Target, the tape measure chaperone: MAKFKIKVGEKRPDFPLPIDFNTPDGKEATIVLIMKHVSQSDLNEMINRDEMTNLEFIKEMASGWELEDEFNDENIKWVAANYPAFVIAIPQTYIAALAGHRAKN

Starting design, an 84-residue minibinder: DEDDEILIILLLIYLKIVARTIKDEEDKQAIKEIIEEALEKGKSLEELLELLEDVKKKADPDLSKYIEKFIKTLKKIIEKEKKD

Structure prediction before any mutation:
């Protein structure tokens, strides 16, 4: 009764993922992204896109964040421009989470 | 394995993202061409790891530390898959 029941066709819920990175001046920071369910088909579309901006990438992978600032194009562009390590850390953290889940099972 | 395909695609996306941080235009273009080849022909996780080592050498020094950390994680993932 408490177990998650899979129903064909239902989307999986978004989930929080803490993205740890260093600022350009070497300080430790974390932004918690609310990650979307991204299928293999979605990832294939993303990789075959000629050019994908950092804004587009973040919006494809996430639906929000836990910053006080609104999750919108202007603020996402600002964070990506000022914290390039955050952008790199997103796929790195996601891949590590996938690998950690598989390894611990 | 479907999980390996997802990992490969995510790694290729990662490579595209980090390649944008390369300041030397000749190095950036060379890496972009290798990524495109990998998309067309397919490459193993081990081959993509080698590409990632090259990218690390060319990337912004501040970002190379993150790339190195990720390389260590990937090596662990690959080693576990070999034992399975």
């Amino acid at each position: 009764m408490a177990k998650f029941k899979i129903k064909v066709g239902e989307k999986r819920p978004d989930f929080p993922l803490p993205i740890d990175f260093n600022t350009p001046d070497g300080k430790e920071a974390t932004i918690v992204l609310i990650m979307k369910h991204v299928s293999q088909s979605d990832l294939n579309e993303m990789i075959n896109r000629d050019e994908m901006t950092n804004l587009e990438f973040i919006k494809e992978m996430a639906s929000g964040w836990e910053l006080e600032d609104e999750f919108n194009d202007e603020n996402i562009k600002w964070v990506a421009a000022n914290y390039p390590a955050f952008v790199i850390a997103i796929p790195q953290t996601y891949i590590a989470a996938l690998a950690g889940h598989r390894a611990k099972n | 394995d479907e999980d390996d395909e997802i990992l490969i695609i995510l790694l290729l996306i990662y490579l595209k993202i980090v390649a944008r941080t390369i300041k030397d235009e000749e190095d950036k273009q060379a890496i972009k061409e290798i990524i495109e080849e990998a998309l067309e022909k397919g490459k193993s996780l081990e081959e993509l790891l080698e590409l990632l080592e090259d990218v690390k050498k060319k990337a912004d020094p501040d970002l190379s530390k993150y790339i190195e950390k990720f390389i260590k994680t990937l090596k662990k993932i690959i080693e576990k898959e070999k034992k399975d």

The site was a mostly helical surface of the target. Its hydrophobic middle included L43, M46, I47, F57, I88, P91 and I95, with polar residues such as Q40, N54, Q92 and R102 around it and a loop carrying R49 and M52 to one side. The binder met it mainly through helices 1 and 4. All structures and binding outcomes here were computed predictions, not experimental measurements. Each mutant was built from, and compared with, the best design so far, called the baseline.

## I13Y

Binder I13, on helix 1, lay against target M46, I47 and F57. With tyrosine there, the mutant ranked lower and was dropped. Y13 kept those neighbours and also reached target M52, so lost contact did not explain the result. A bulky ring with a polar hydroxyl may have fitted this hydrophobic patch less well than isoleucine.

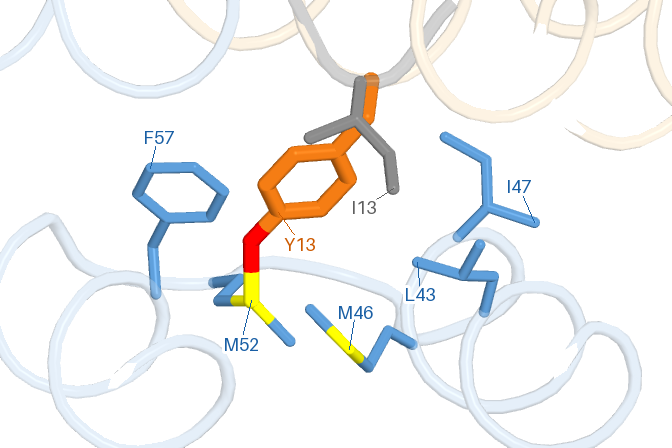
I13Y with target L43, M46, I47, M52 and F57, showing the old side chain in gray, the new one in orange and target residues in blue. In every panel, a dashed line is a polar contact in that particular model; the text goes by what most predictions agree on, which may be fewer bonds.

## D4Y/R20L/K80W

On binder helix 1, D4 formed a salt bridge with target R102, and R20 hydrogen-bonded to target N54 and the M52 backbone. K80, on helix 4, rested on target A103. The mutant was a poorer predicted binder and was set aside. Y4 made no lasting contact, L20 only grazed N54, and W80 lay against target M1. Losing the polar links was the likely cost, though no swap was isolated.

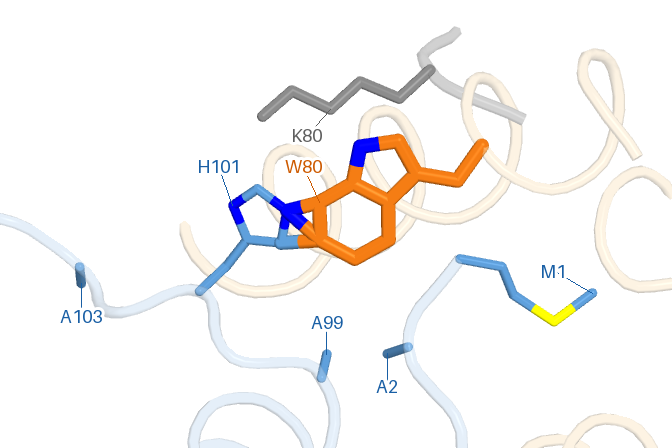
K80W with target M1, A2, A99, H101 and A103.

## D3F

Near the start of helix 1, binder D3 only brushed target R102. Swapping it for phenylalanine was predicted to boost binding, and this mutant became the baseline. The ring settled on target L98 and A99, probably covering nonpolar surface that a short, charged side chain could not use. The gain came despite the loss of a hydrogen bond between binder Y14 and target Q92.

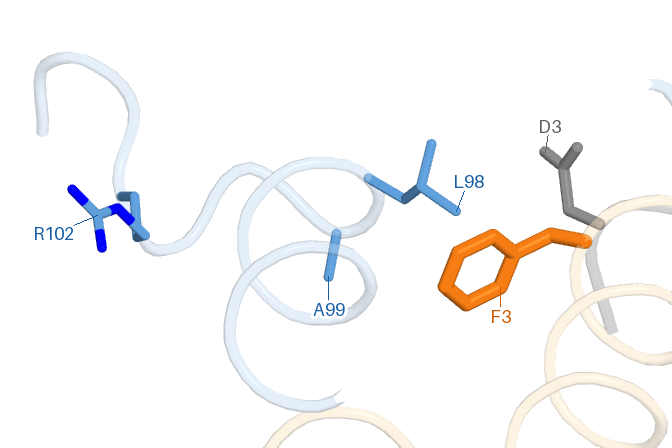
D3F with target L98, A99 and R102.

## I9Q/I17L/L39I

On binder helix 1, I9 touched target L43 and I47, and I17 touched target F57. L39, on helix 2, also met I47. Together the swaps ranked higher, and all were carried forward.

Q9 stayed against L43 and I47 while reaching target Q40 and hydrogen-bonding to its backbone. L17 added target P91 to F57, and I39 remained on I47, although binder K16 no longer leaned on that residue. Glutamine can lay its methylene groups on nonpolar surface while its amide bonds at the edge, which may have helped, but the credit belonged to the set.

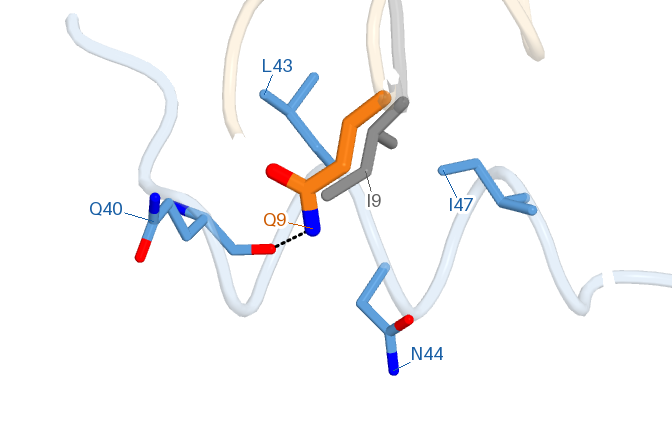
I9Q with target Q40, L43, N44 and I47.

## E26R

Binder E26, on helix 2, had no persistent partner on the target. Reversing its charge left the ranking about level, and the baseline stood. R26 did not engage the target either, which suggested that this position was too far from the interface to matter much.

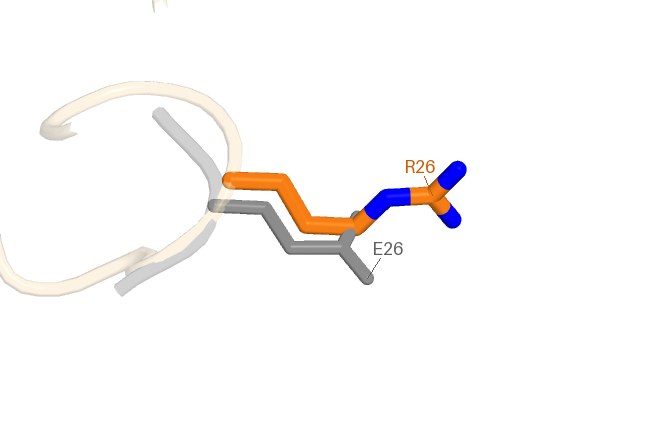
E26R, with no target residue near enough to be drawn.

## T21H

Binder T21, on helix 1, made no regular contact with the target in this baseline. The histidine mutant was about as good a predicted binder and was not kept. H21 skimmed target P84 and I88, while binder L63 lost contact with target A85 and I88. These changes may have offset each other, or simply mattered little.

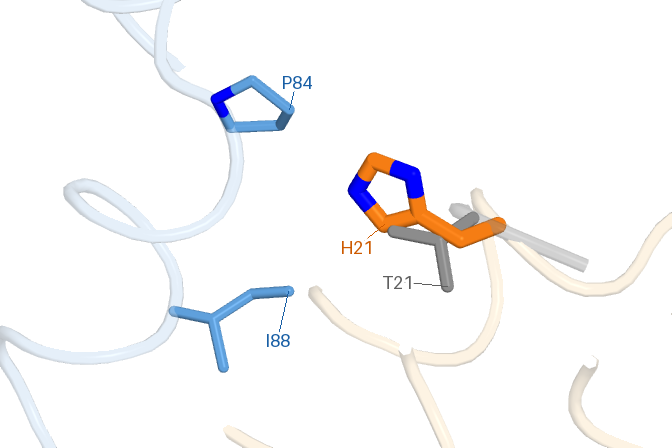
T21H with target P84 and I88.

## L7V

Binder L7, on helix 1, sat against target I95. Shortening it to valine was predicted to leave binding much the same, so leucine stayed. V7 still reached I95, and a smaller hydrophobic side chain was apparently enough for that contact.

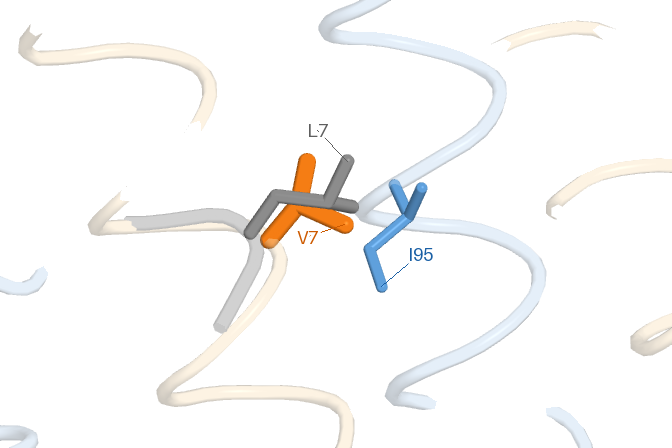
L7V with target I95.

## L12F

Binder L12, also on helix 1, leaned on target I47. Phenylalanine in its place ranked about the same and was not adopted. The ring met I47 and found no further partner, so its extra bulk seemed to be tolerated without being useful.

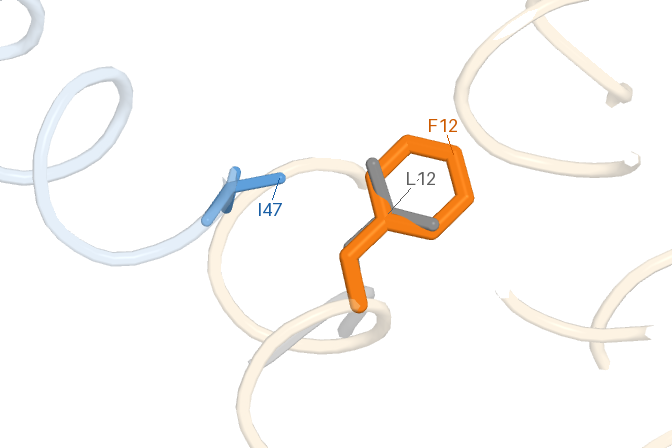
L12F with target I47.

## Q9V/L12F/L17I

Binder Q9 bonded to the target's Q40 backbone and lay along Q40, L43 and I47. Further up helix 1, L12 touched target I47, and L17 touched target F57 and P91. This combination was predicted to diminish binding and was discarded.

V9 contacted target L43, N44 and I47 but could not form the hydrogen bond. F12 stayed on I47, and I17 retained only F57. Since L12F alone had been neutral, the cost probably arose at position 9, position 17 or both.

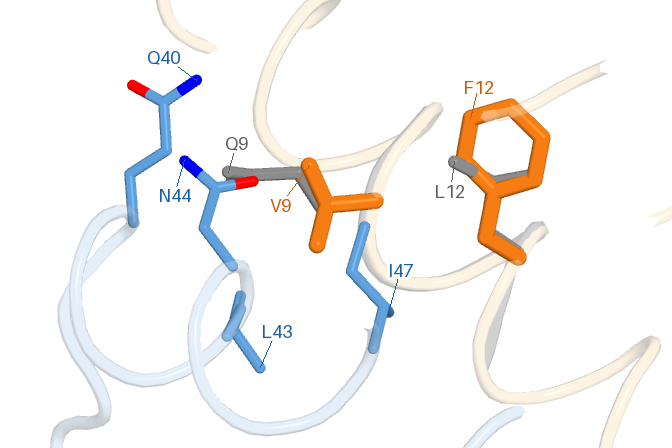
Q9V and L12F with target Q40, L43, N44 and I47.

## E2Q

At the start of helix 1, binder E2 used its backbone to hydrogen-bond to target Q40. Glutamine made no clear difference to the ranking, and E2 was retained. Q2 had only a glancing contact with Q40, suggesting that neither the charge nor that bond contributed much.

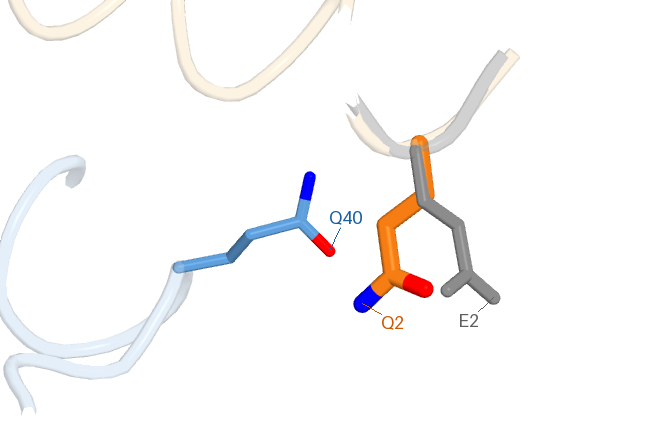
E2Q with target Q40.

## I39V

Binder I39 reached from helix 2 to target I47. Trimming it to valine gave a comparable predicted binder, leaving the baseline unchanged. V39 still touched I47, as leucine and isoleucine had, so the exact shape of this aliphatic side chain appeared unimportant.

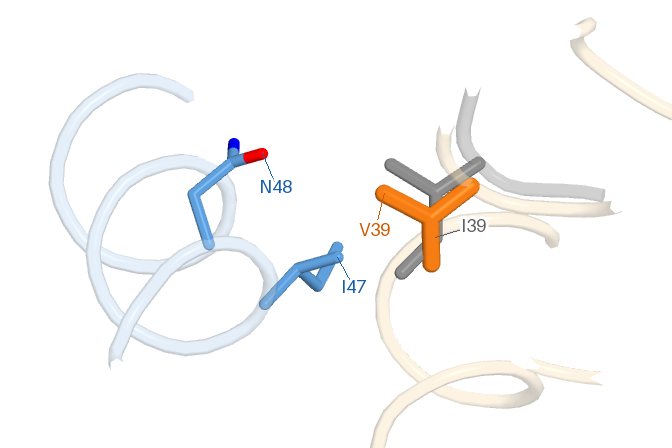
I39V with target I47 and N48.

## F3M/I13F/K80L

Binder F3 covered target L98, A99 and R102, binder I13 sat among target L43, M46, I47 and F57, and binder K80 just brushed target A103. The mutant ranked far lower and was dropped.

M3 lost A99, F13 traded L43 and I47 for target M52, and L80 remained marginal. Binder L7 also left target I95, and Q9 lost its bond to target Q40, though K16 gained one to the target's R49 backbone. In light of I13Y, a ring at position 13 may have disturbed the seating of helix 1, but the other swaps could have shared the cost.

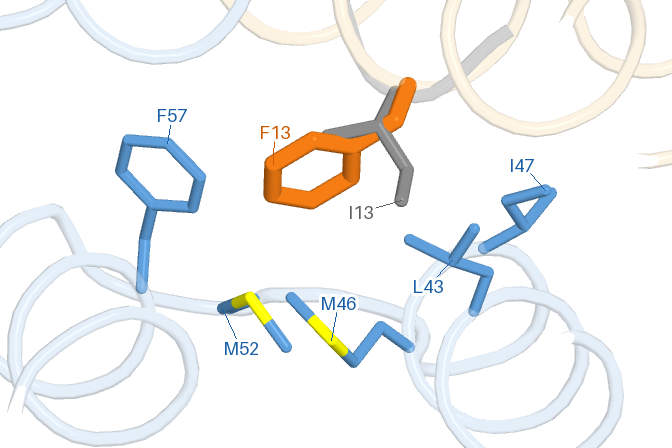
I13F with target L43, M46, I47, M52 and F57.

## F3Y

This swap added a hydroxyl to binder F3, which lay on target L98, A99 and R102. Predicted binding hardly moved, and phenylalanine stayed. Y3 held L98 and R102 without A99, so either aromatic ring seemed adequate at this edge of the site.

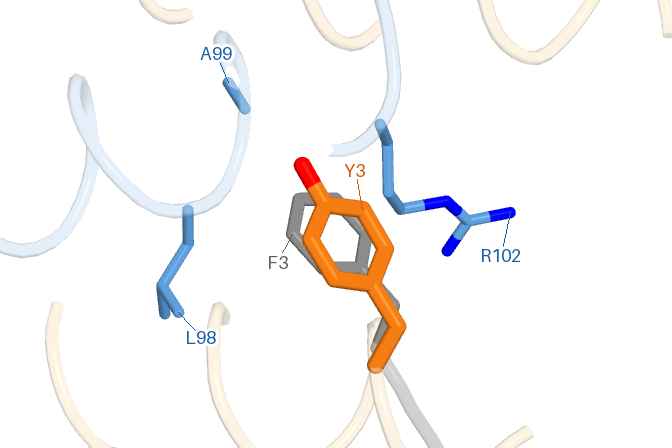
F3Y with target L98, A99 and R102.

## K16R/L74I/D84Q

Binder K16, on helix 1, hydrogen-bonded to the backbone of target I47. Neither L74 on helix 4 nor D84 at the binder's C-terminus had a stable target contact. The mutant was a better predicted binder and became the baseline.

R16 kept the bond and also lay against I47, I74 reached target I95, and Q84 stayed free. Elsewhere, binder F3, E5 and I6 gained contact with target I95, Q40 and L43, respectively. A snugger fit across the site was a plausible reason, although the swaps' contributions could not be separated.

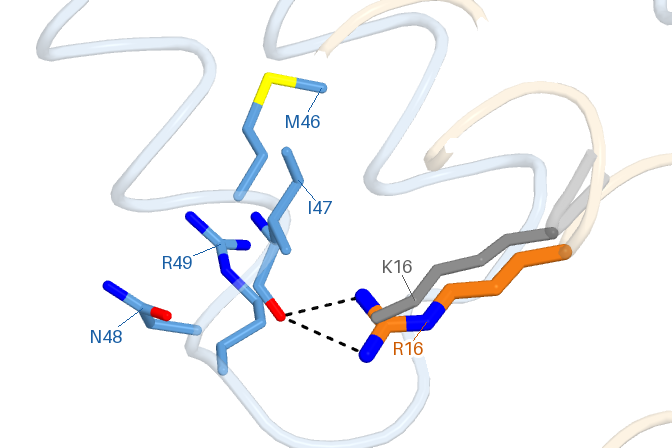
K16R with target M46, I47, N48 and R49.

## F3M/R16K/L17F

Binder F3 now touched target I95, L98, A99 and R102. Binder R16 lay on target I47 and bonded to its backbone, and binder L17 met target F57. The swaps ranked lower together, and none was kept.

M3 retained only L98. K16 bonded to the backbone of target I47 and R49 but no longer rested on I47, and F17 added target M52. Binder I6 left target L43, Y14 lost a bond to the target's I88 backbone, and Q9 traded contact with target N44 for Q40. Thinner nonpolar coverage may have outweighed the new contacts.

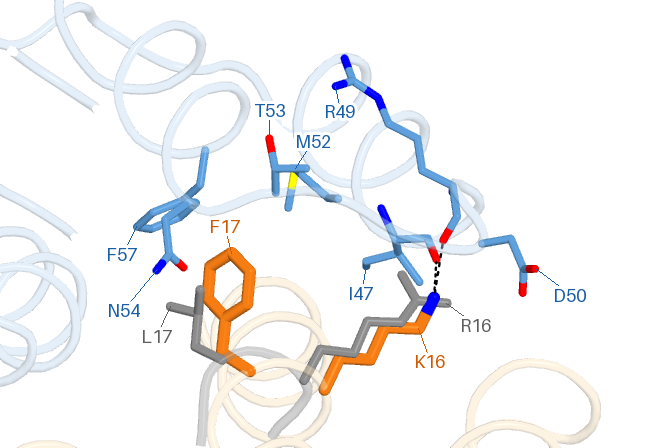
L17F and R16K with target I47, R49, D50, M52, T53, N54 and F57.

## I6L/R20D/F70L

Binder I6 touched target Q40 and L43, while binder R20 lay along target T53 and bonded to N54 and the M52 backbone. On helix 4, F70 covered target P91, Q92 and I95. The swaps were predicted to diminish binding, so the baseline held.

L6 lost Q40, L70 lost P91, and the short, acidic D20 no longer engaged the target. Smaller shifts elsewhere included binder F3 leaving I95 and V18 meeting target I88. As with R20L, losing arginine's hydrogen bonds was a likely contributor, but neither replacement was tested alone.

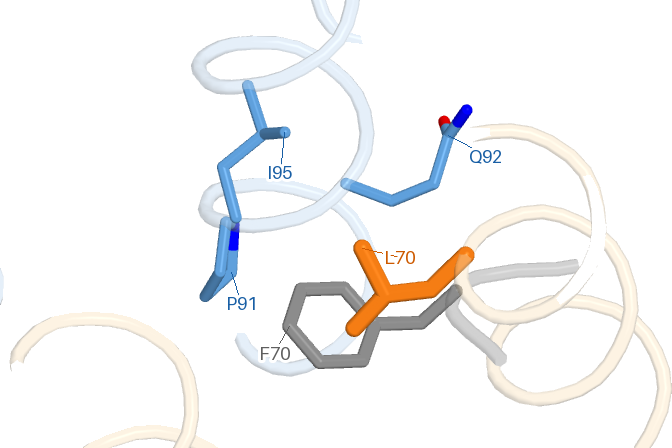
F70L with target P91, Q92 and I95.

## The resulting design

The best design carried D3F/I9Q/K16R/I17L/L39I/L74I/D84Q. It ranked far higher than the start, and its interface was predicted with confidence.

Final sequence: DEFDEILIQLLLIYLRLVARTIKDEEDKQAIKEIIEEAIEKGKSLEELLELLEDVKKKADPDLSKYIEKFIKTIKKIIEKEKKQ

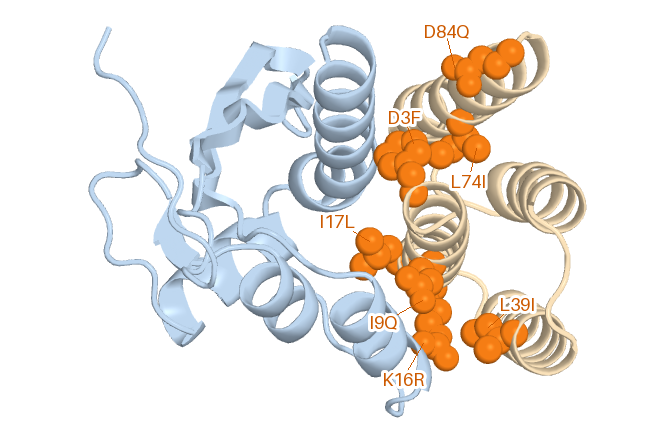
The final complex, with the target in pale blue, the binder in pale orange and the side chains that differ from the start as orange spheres.

## What the target wanted

The predictions favored a hydrophobic face on binder helix 1, with I6, L10, I13 and L17 spanning target L43, M46, I47, F57 and I95. Binder Y14 and the helix 4 residues L63, Y66, F70 and I74 covered the stretch from target A85 to I95, though most were never varied. Single swaps gave the clearest preferences: an aromatic ring at binder position 3, against target L98, and isoleucine over tyrosine at position 13.

Around that face, the higher-ranked designs used long polar side chains to reach the target's backbone, with binder Q9 at Q40, R16 at I47 and R20 at M52. That evidence, like the support for binder L17 and I74, came from combined swaps and was less certain.

The predictions argued against rings at binder position 13 and, more tentatively, against replacing R20 or Q9 or putting methionine at position 3. Binder positions 2, 7, 12, 21, 26 and 39 tolerated the single swaps tried but gained nothing from them.